# Reading a nanobody interface with a Stenotrophomonas integron cassette protein

Our target was an integron cassette protein from Stenotrophomonas: MTDLEDLIQRAIDPSAVKLEGTLTNPPSFGVYLIEDTDNGSRHYRFGNHPVRMHELEDKFGGCELEYLFLSREEAAAVTSALNKREE

We began with this nanobody: QLQLVESGGGLVQPGGSLRLSCAASGFYFGYYSMAWVRQPHGKGLEYIATISFSGKRIWYSDSVKGRFTISRDNAKNTLYLQMNSLKPEDTAMYYCARLKAFSRLGGIAYKGQGTQVTVSS

The site took in the target's short helix at Pro14 and Ser15 and the stretch after it, a loop at His49, a helix bearing Met53, His54, Glu57 and Asp58, and a strand around Glu64 and Leu65. It thus offered nonpolar surfaces beside acidic side chains. Numbering ran sequentially along each chain, with no antibody scheme.

Every structure was predicted, and every verdict on binding was computed from those models rather than measured.

## 1. Positions 27 and 28

The first candidate had leucine in place of Phe27 and arginine in place of Tyr28. Phe27 had rested on target Ser15, while Tyr28 lay against target Val17 and Leu19 and hydrogen-bonded to the backbone of Lys18.

It ranked far worse than the parent sequence, our best design so far. No reliable binding pose emerged, perhaps because neighbouring rings were removed together.

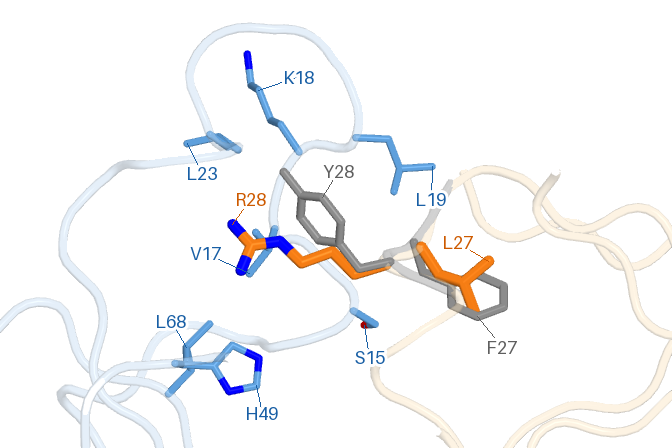
Leu27 and Arg28 are overlaid on the parent's pose near target Ser15, Val17 and Leu19, with old side chains gray, new ones orange and target residues blue. Each close-up shows one of several predicted models, with close polar atoms joined by dashes; the text goes by what most predictions agree on, which may be fewer bonds.

## 2. Positions 33 and 55

Next came arginine in place of Ser33, which had grazed target Glu64, and serine in place of Gly55, which had no lasting contact.

Predicted affinity was lower, and the binder's placement was uncertain. Arginine could in principle pair with glutamate, but it may have lacked room, or the loop may have needed glycine's flexibility.

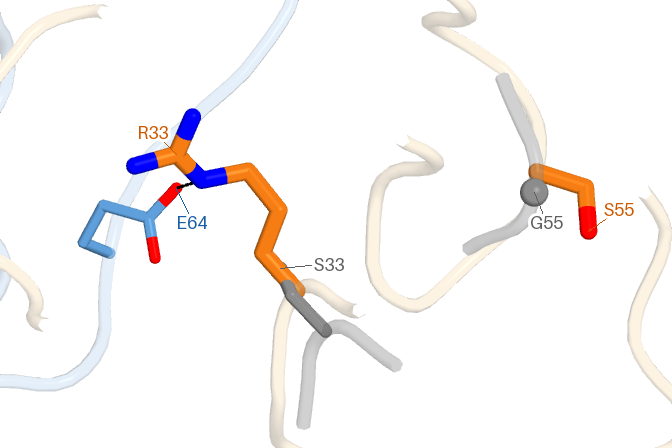
The replacements Arg33 and Ser55 are shown with target Glu64.

## 3. Positions 28 and 53

Here we had tryptophan in place of Tyr28 and histidine in place of Phe53. The tyrosine had covered target Val17 and Leu19, and the phenylalanine had sat against target Met53, His54 and Glu57.

This candidate underperformed badly in silico, with no dependable pose. Tryptophan may have been too bulky, or histidine too polar for the helix surface.

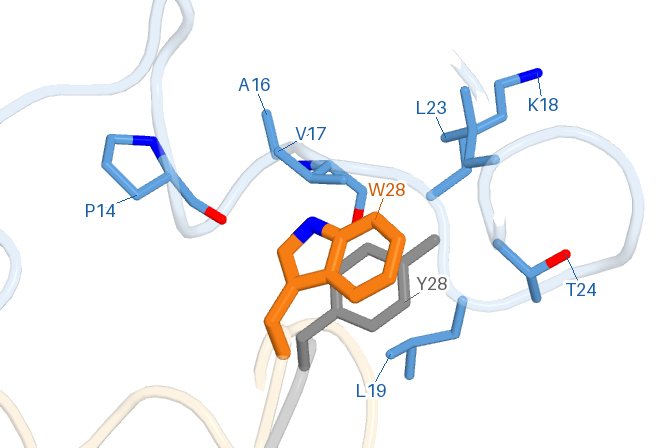
Trp28 is overlaid on the parent's pose beside target Val17, Lys18 and Leu19.

## 4. Positions 28 and 57

With isoleucine in place of Tyr28, the ring against target Val17 and Leu19 became a branched chain. It came with leucine in place of Arg57, which had brushed target Glu35, Thr37, Gly61 and Gly62.

The pair ranked worse. The complex was too uncertain to read, though removing a positive charge near an acidic surface was one possible cost.

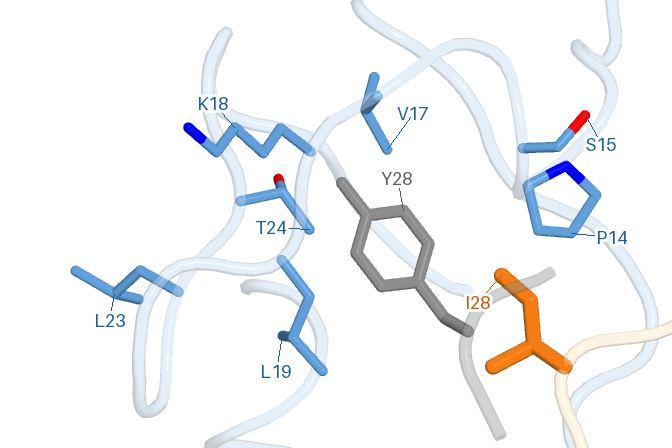
Ile28 appears with target Pro14, Val17 and Leu19.

## 5. Positions 28 and 33

This candidate carried leucine in place of Tyr28 and glycine in place of Ser33. The tyrosine had hydrogen-bonded to the target's Lys18 backbone, and the serine had just reached target Glu64.

It underperformed in silico and could not be placed reliably. Neither new residue offered a hydroxyl, and glycine may also have loosened the binder's backbone.

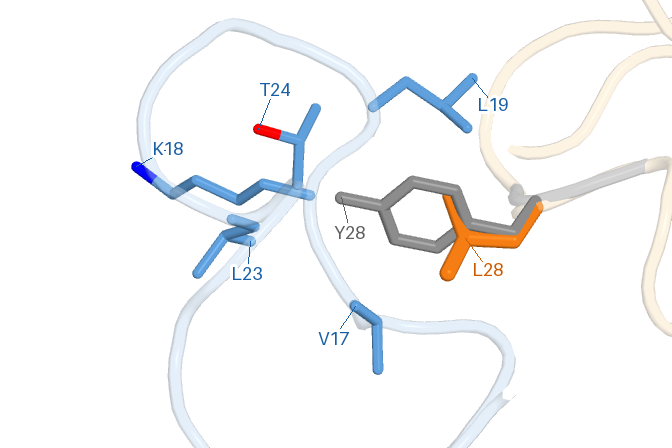
Leu28 is laid onto the parent's pose near target Val17, Lys18 and Leu19.

## 6. Positions 53 and 54

We then saw glutamate in place of Phe53 and aspartate in place of Ser54. The ring had leaned on target Met53, His54 and Glu57, and the serine had hydrogen-bonded to that same glutamate.

Predicted affinity was far lower. No convincing pose formed, plausibly because the new carboxylates were repelled by target Glu57 and Asp58 while the ring's packing was lost.

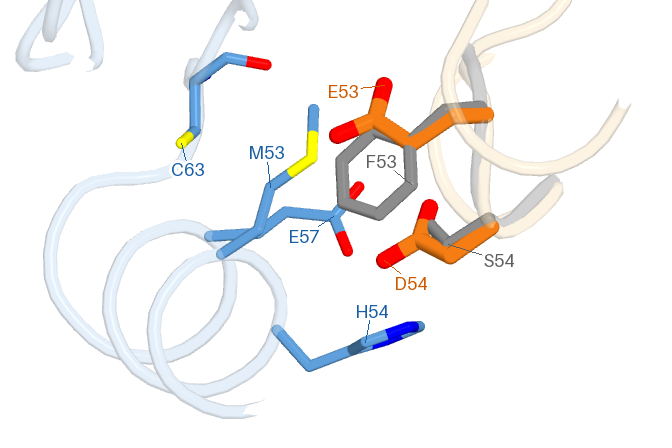
Glu53 and Asp54 are overlaid on the parent's pose by target Met53, His54 and Glu57.

## 7. Positions 98 and 110

The next pair was isoleucine in place of Arg98, which had skimmed target Ser15, and leucine in place of Tyr110, which had no consistent target contact.

The candidate ranked far worse and had no trustworthy pose. Such sparse contacts did not explain the result. Both residues flanked the third binding loop, so they may have supported its shape.

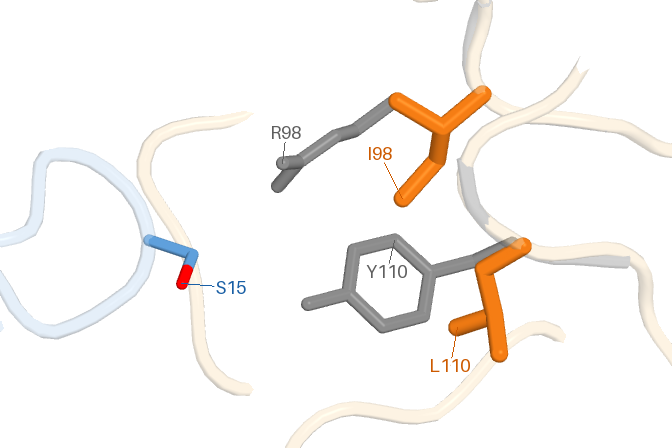
Ile98 and Leu110 are laid onto the parent's pose with target Ser15.

## 8. Positions 28 and 57

Phenylalanine in place of Tyr28 kept the ring that had met target Val17 and Leu19 but removed its hydroxyl. Alongside came tryptophan in place of Arg57, which had lightly touched target Glu35, Thr37, Gly61 and Gly62.

Predicted affinity came out lower, with the pose unresolved. Losing the hydrogen bond to target Lys18, or trading charge for bulk, could have been responsible.

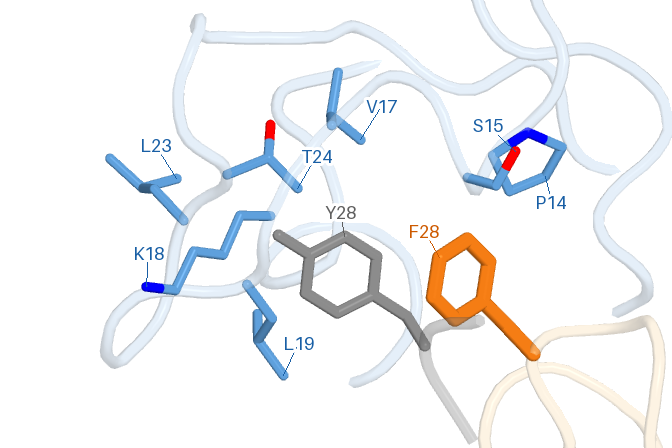
Phe28 is shown near target Val17, Lys18 and Leu19.

## 9. Positions 53 and 56

Now we had valine in place of Phe53 and tyrosine in place of Lys56. Phe53 had covered target Met53, His54 and Glu57, while Lys56 lay along Glu57 and formed a salt bridge with target Asp58.

In silico, it underperformed by a wide margin and found no secure placement. Valine probably fell short of the ring's reach, and tyrosine could not supply lysine's charge.

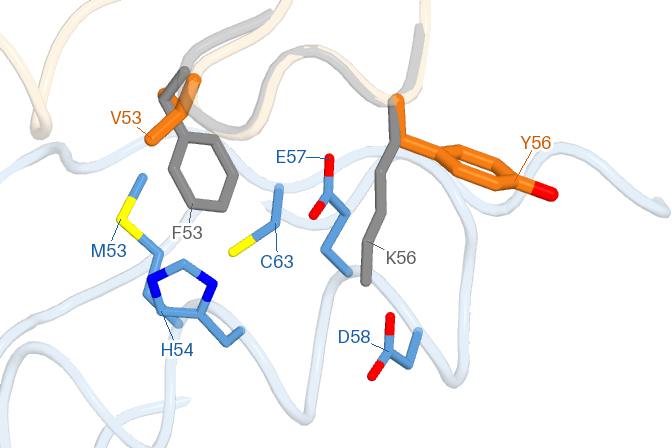
Val53 and Tyr56 are overlaid on the parent's pose near target Met53, Glu57 and Asp58.

## 10. Positions 28 and 30

This candidate combined isoleucine in place of Tyr28 with serine in place of Gly30. The tyrosine had engaged target Val17, Lys18 and Leu19, and the glycine had no stable contact.

It ranked better and became the parent sequence, with both replacements carried forward. Ile28 rested on target Val17, while Ser30 made no lasting contact. Tyrosine's hydrogen bond was evidently dispensable here. Since candidate 4 had ranked worse with the same isoleucine, the accompanying replacement mattered, but the contacts did not explain the gain.

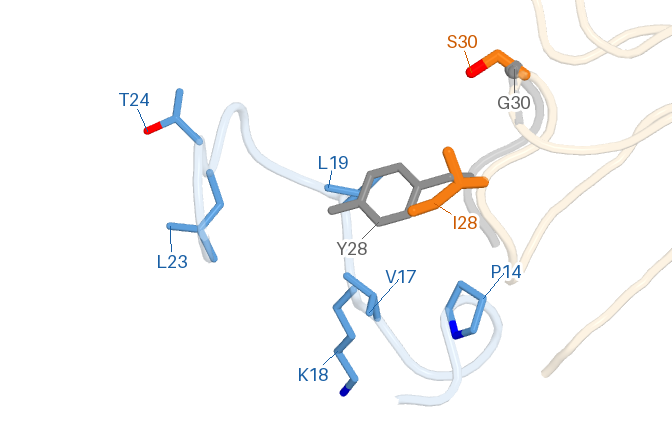
Ile28 and Ser30 appear with target Val17, Lys18 and Leu19.

## 11. Positions 98 and 102

Next were isoleucine in place of Arg98, now without a regular target contact, and tyrosine in place of Phe102, whose backbone had hydrogen-bonded to target Glu64.

Predicted affinity was much lower, and no clear pose emerged. Tyrosine could in principle make the same backbone bond. Ile98 had also appeared in candidate 7, which suggested a structural role for the arginine without isolating it.

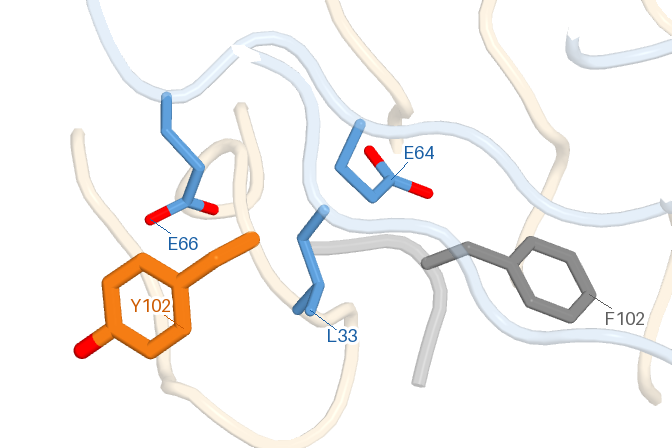
Tyr102 is laid onto the parent's pose beside target Leu33, Glu64 and Glu66.

## 12. Positions 31 and 53

We moved to phenylalanine in place of Tyr31, which had pressed against target His49 and Leu65, and histidine in place of Phe53, the ring on target Met53, His54 and Glu57.

The result ranked far worse, with an uncertain pose. Both positions stayed aromatic, so rings alone seemed insufficient. The hydroxyl at 31, the nonpolar face at 53, or both may have mattered.

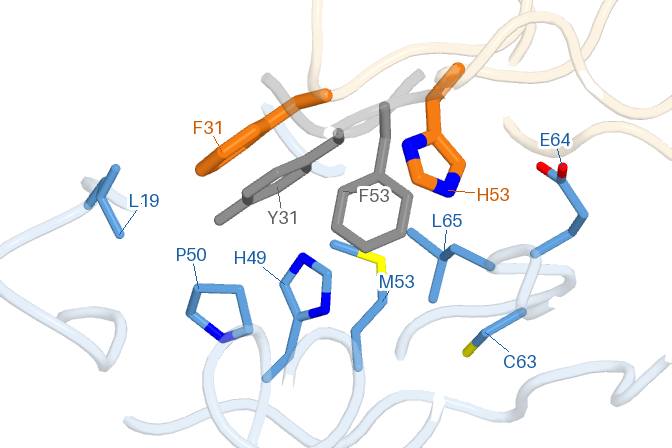
Phe31 and His53 are shown with target His49, Met53 and Leu65.

## 13. Positions 26 and 27

This candidate had serine in place of Gly26 and arginine in place of Phe27. In the parent sequence, both old residues had only grazed target Ser15.

Predicted affinity was far higher, and both replacements joined the parent sequence. Neither new residue held a steady contact. Elsewhere, the backbone of binder Gln1 gained a hydrogen bond to target Ser15, and Ile28 settled onto target Pro14 and Ser15, while binder Arg57 lost its packing against target Gly62. The benefit was probably indirect, through a repositioned first binding loop or added positive charge near an acidic target.

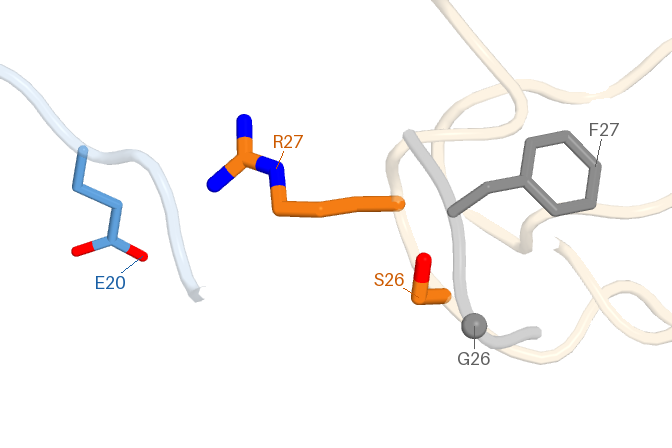
Ser26 and Arg27 appear with target Glu20, the old binder being laid onto the new pose.

## 14. Positions 32 and 102

Then came methionine in place of Tyr32, which had brushed target Pro14 and Leu65, and histidine in place of Phe102, whose backbone had bonded to target Glu64.

The candidate underperformed heavily in silico, and the pose shifted. Met32 had no persistent contact, and His102 lay against target Gly62 without the backbone bond. Binder Ile28, Tyr31 and Ala101 lost their packing on target Ser15, Pro14 and Glu64, respectively. One or both old rings may have braced the loops across the site.

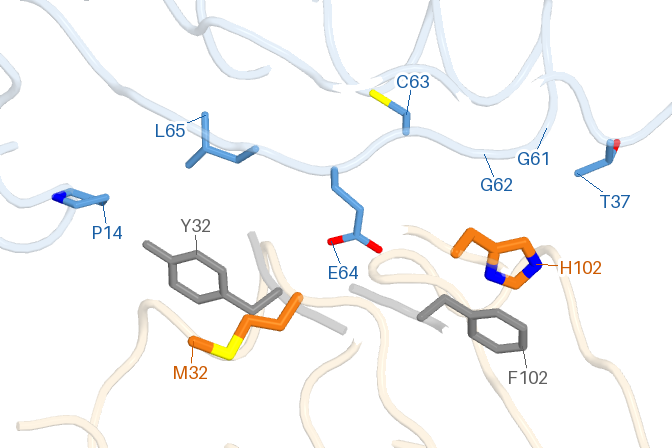
Met32 and His102 are shown with target Pro14, Gly62, Glu64 and Leu65.

## 15. Positions 32 and 56

Here we had arginine in place of both Tyr32 and Lys56. The tyrosine had skimmed target Pro14 and Leu65, and the lysine had lain on target Glu57 and paired with Asp58.

It ranked far worse and gave no reliable complex, so extra positive charge was no general recipe. Arginine may have fitted the salt bridge poorly, or failed to replace the ring's support at 32.

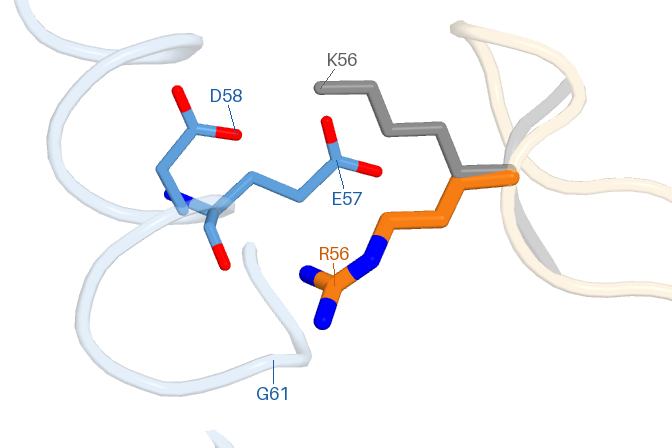
Arg56 is overlaid on the parent's pose near target Glu57, Asp58 and Gly61.

## 16. Positions 31 and 54

This pair put isoleucine in place of Tyr31, which had met target Pro14, His49 and Leu65, and arginine in place of Ser54, a hydrogen-bond partner of target Glu57.

Predicted affinity was far lower, and the placement was doubtful. Isoleucine may not have spanned tyrosine's patch, and arginine, despite its complementary charge, may have been too long.

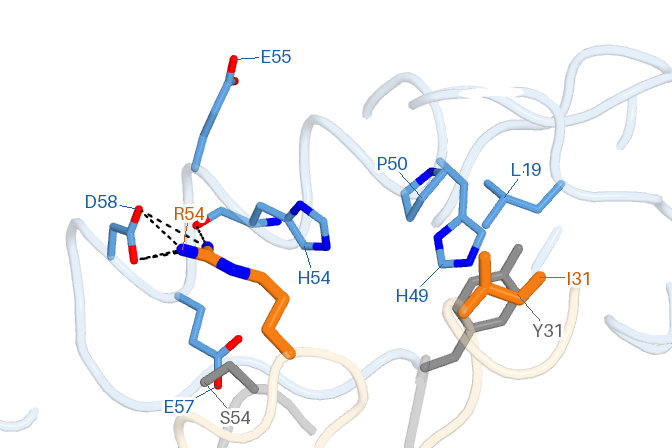
Ile31 and Arg54 appear with target His49, His54, Glu57 and Asp58.

## 17. Positions 28 and 101

The candidate carried threonine in place of Ile28, which had rested on target Pro14 and Ser15, and glycine in place of Ala101, which had sat against target Glu64.

It ranked far worse. Thr28 kept the same partners, but Gly101 only grazed Glu64, and binder Ser33 lost its hydrogen bond to that residue. Binder Ser52 gained a hydrogen bond to target Glu57, and binder Arg57 both leaned on target Gly61 and bonded to its backbone. These gains apparently could not offset a looser hold on Glu64, a more polar residue at 28, or both.

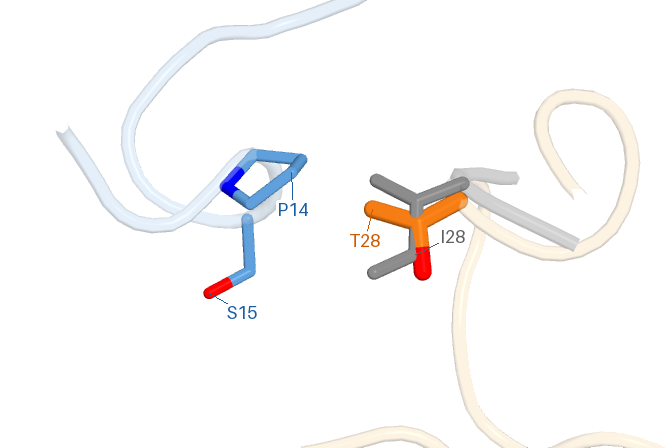
Thr28 is shown beside target Pro14 and Ser15.

## What the predictions favored

The best design overall was candidate 13: QLQLVESGGGLVQPGGSLRLSCAASSRIFSYYSMAWVRQPHGKGLEYIATISFSGKRIWYSDSVKGRFTISRDNAKNTLYLQMNSLKPEDTAMYYCARLKAFSRLGGIAYKGQGTQVTVSS

With Ser26, Arg27, Ile28 and Ser30, it ranked far better than the start, and its interface was predicted with moderate confidence.

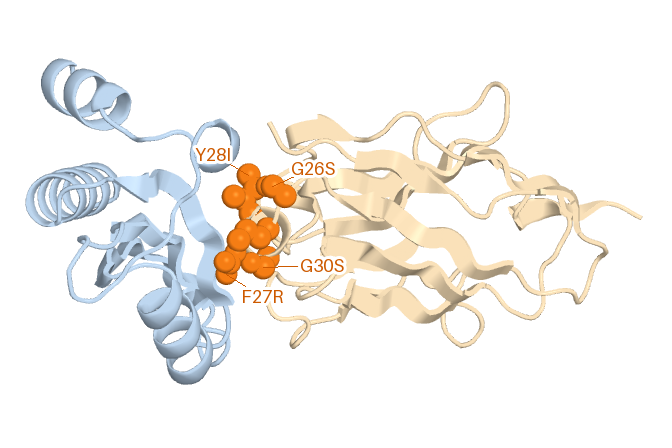
The whole final complex shows the target in pale blue and the binder in pale orange, with side chains that differ from the start as orange spheres.

So what did this target want? Replacements came in pairs, which left the preferences at single positions as inferences. Against the target's acidic helix, the predictions favored a nonpolar ring at binder position 53, a small hydrogen-bond donor at 54 for target Glu57, and lysine at 56 for target Asp58. Around target Glu64, they favored the binder's Ser33 hydrogen bond, Ala101 packing and Phe102 backbone bond.

Near target Pro14 and Ser15, they favored a branched, nonpolar Ile28 with polar neighbours, joined by the backbone of binder Gln1. Binder Tyr31 linked that patch to target His49 and Leu65.

The predictions argued against acidic residues facing the acidic helix, smaller or more polar side chains at 53, and long ones at 33 or 54. They also counselled against changing binder Tyr32, Arg57 or Arg98, since every candidate that replaced one ranked worse, however lightly that residue had touched the target.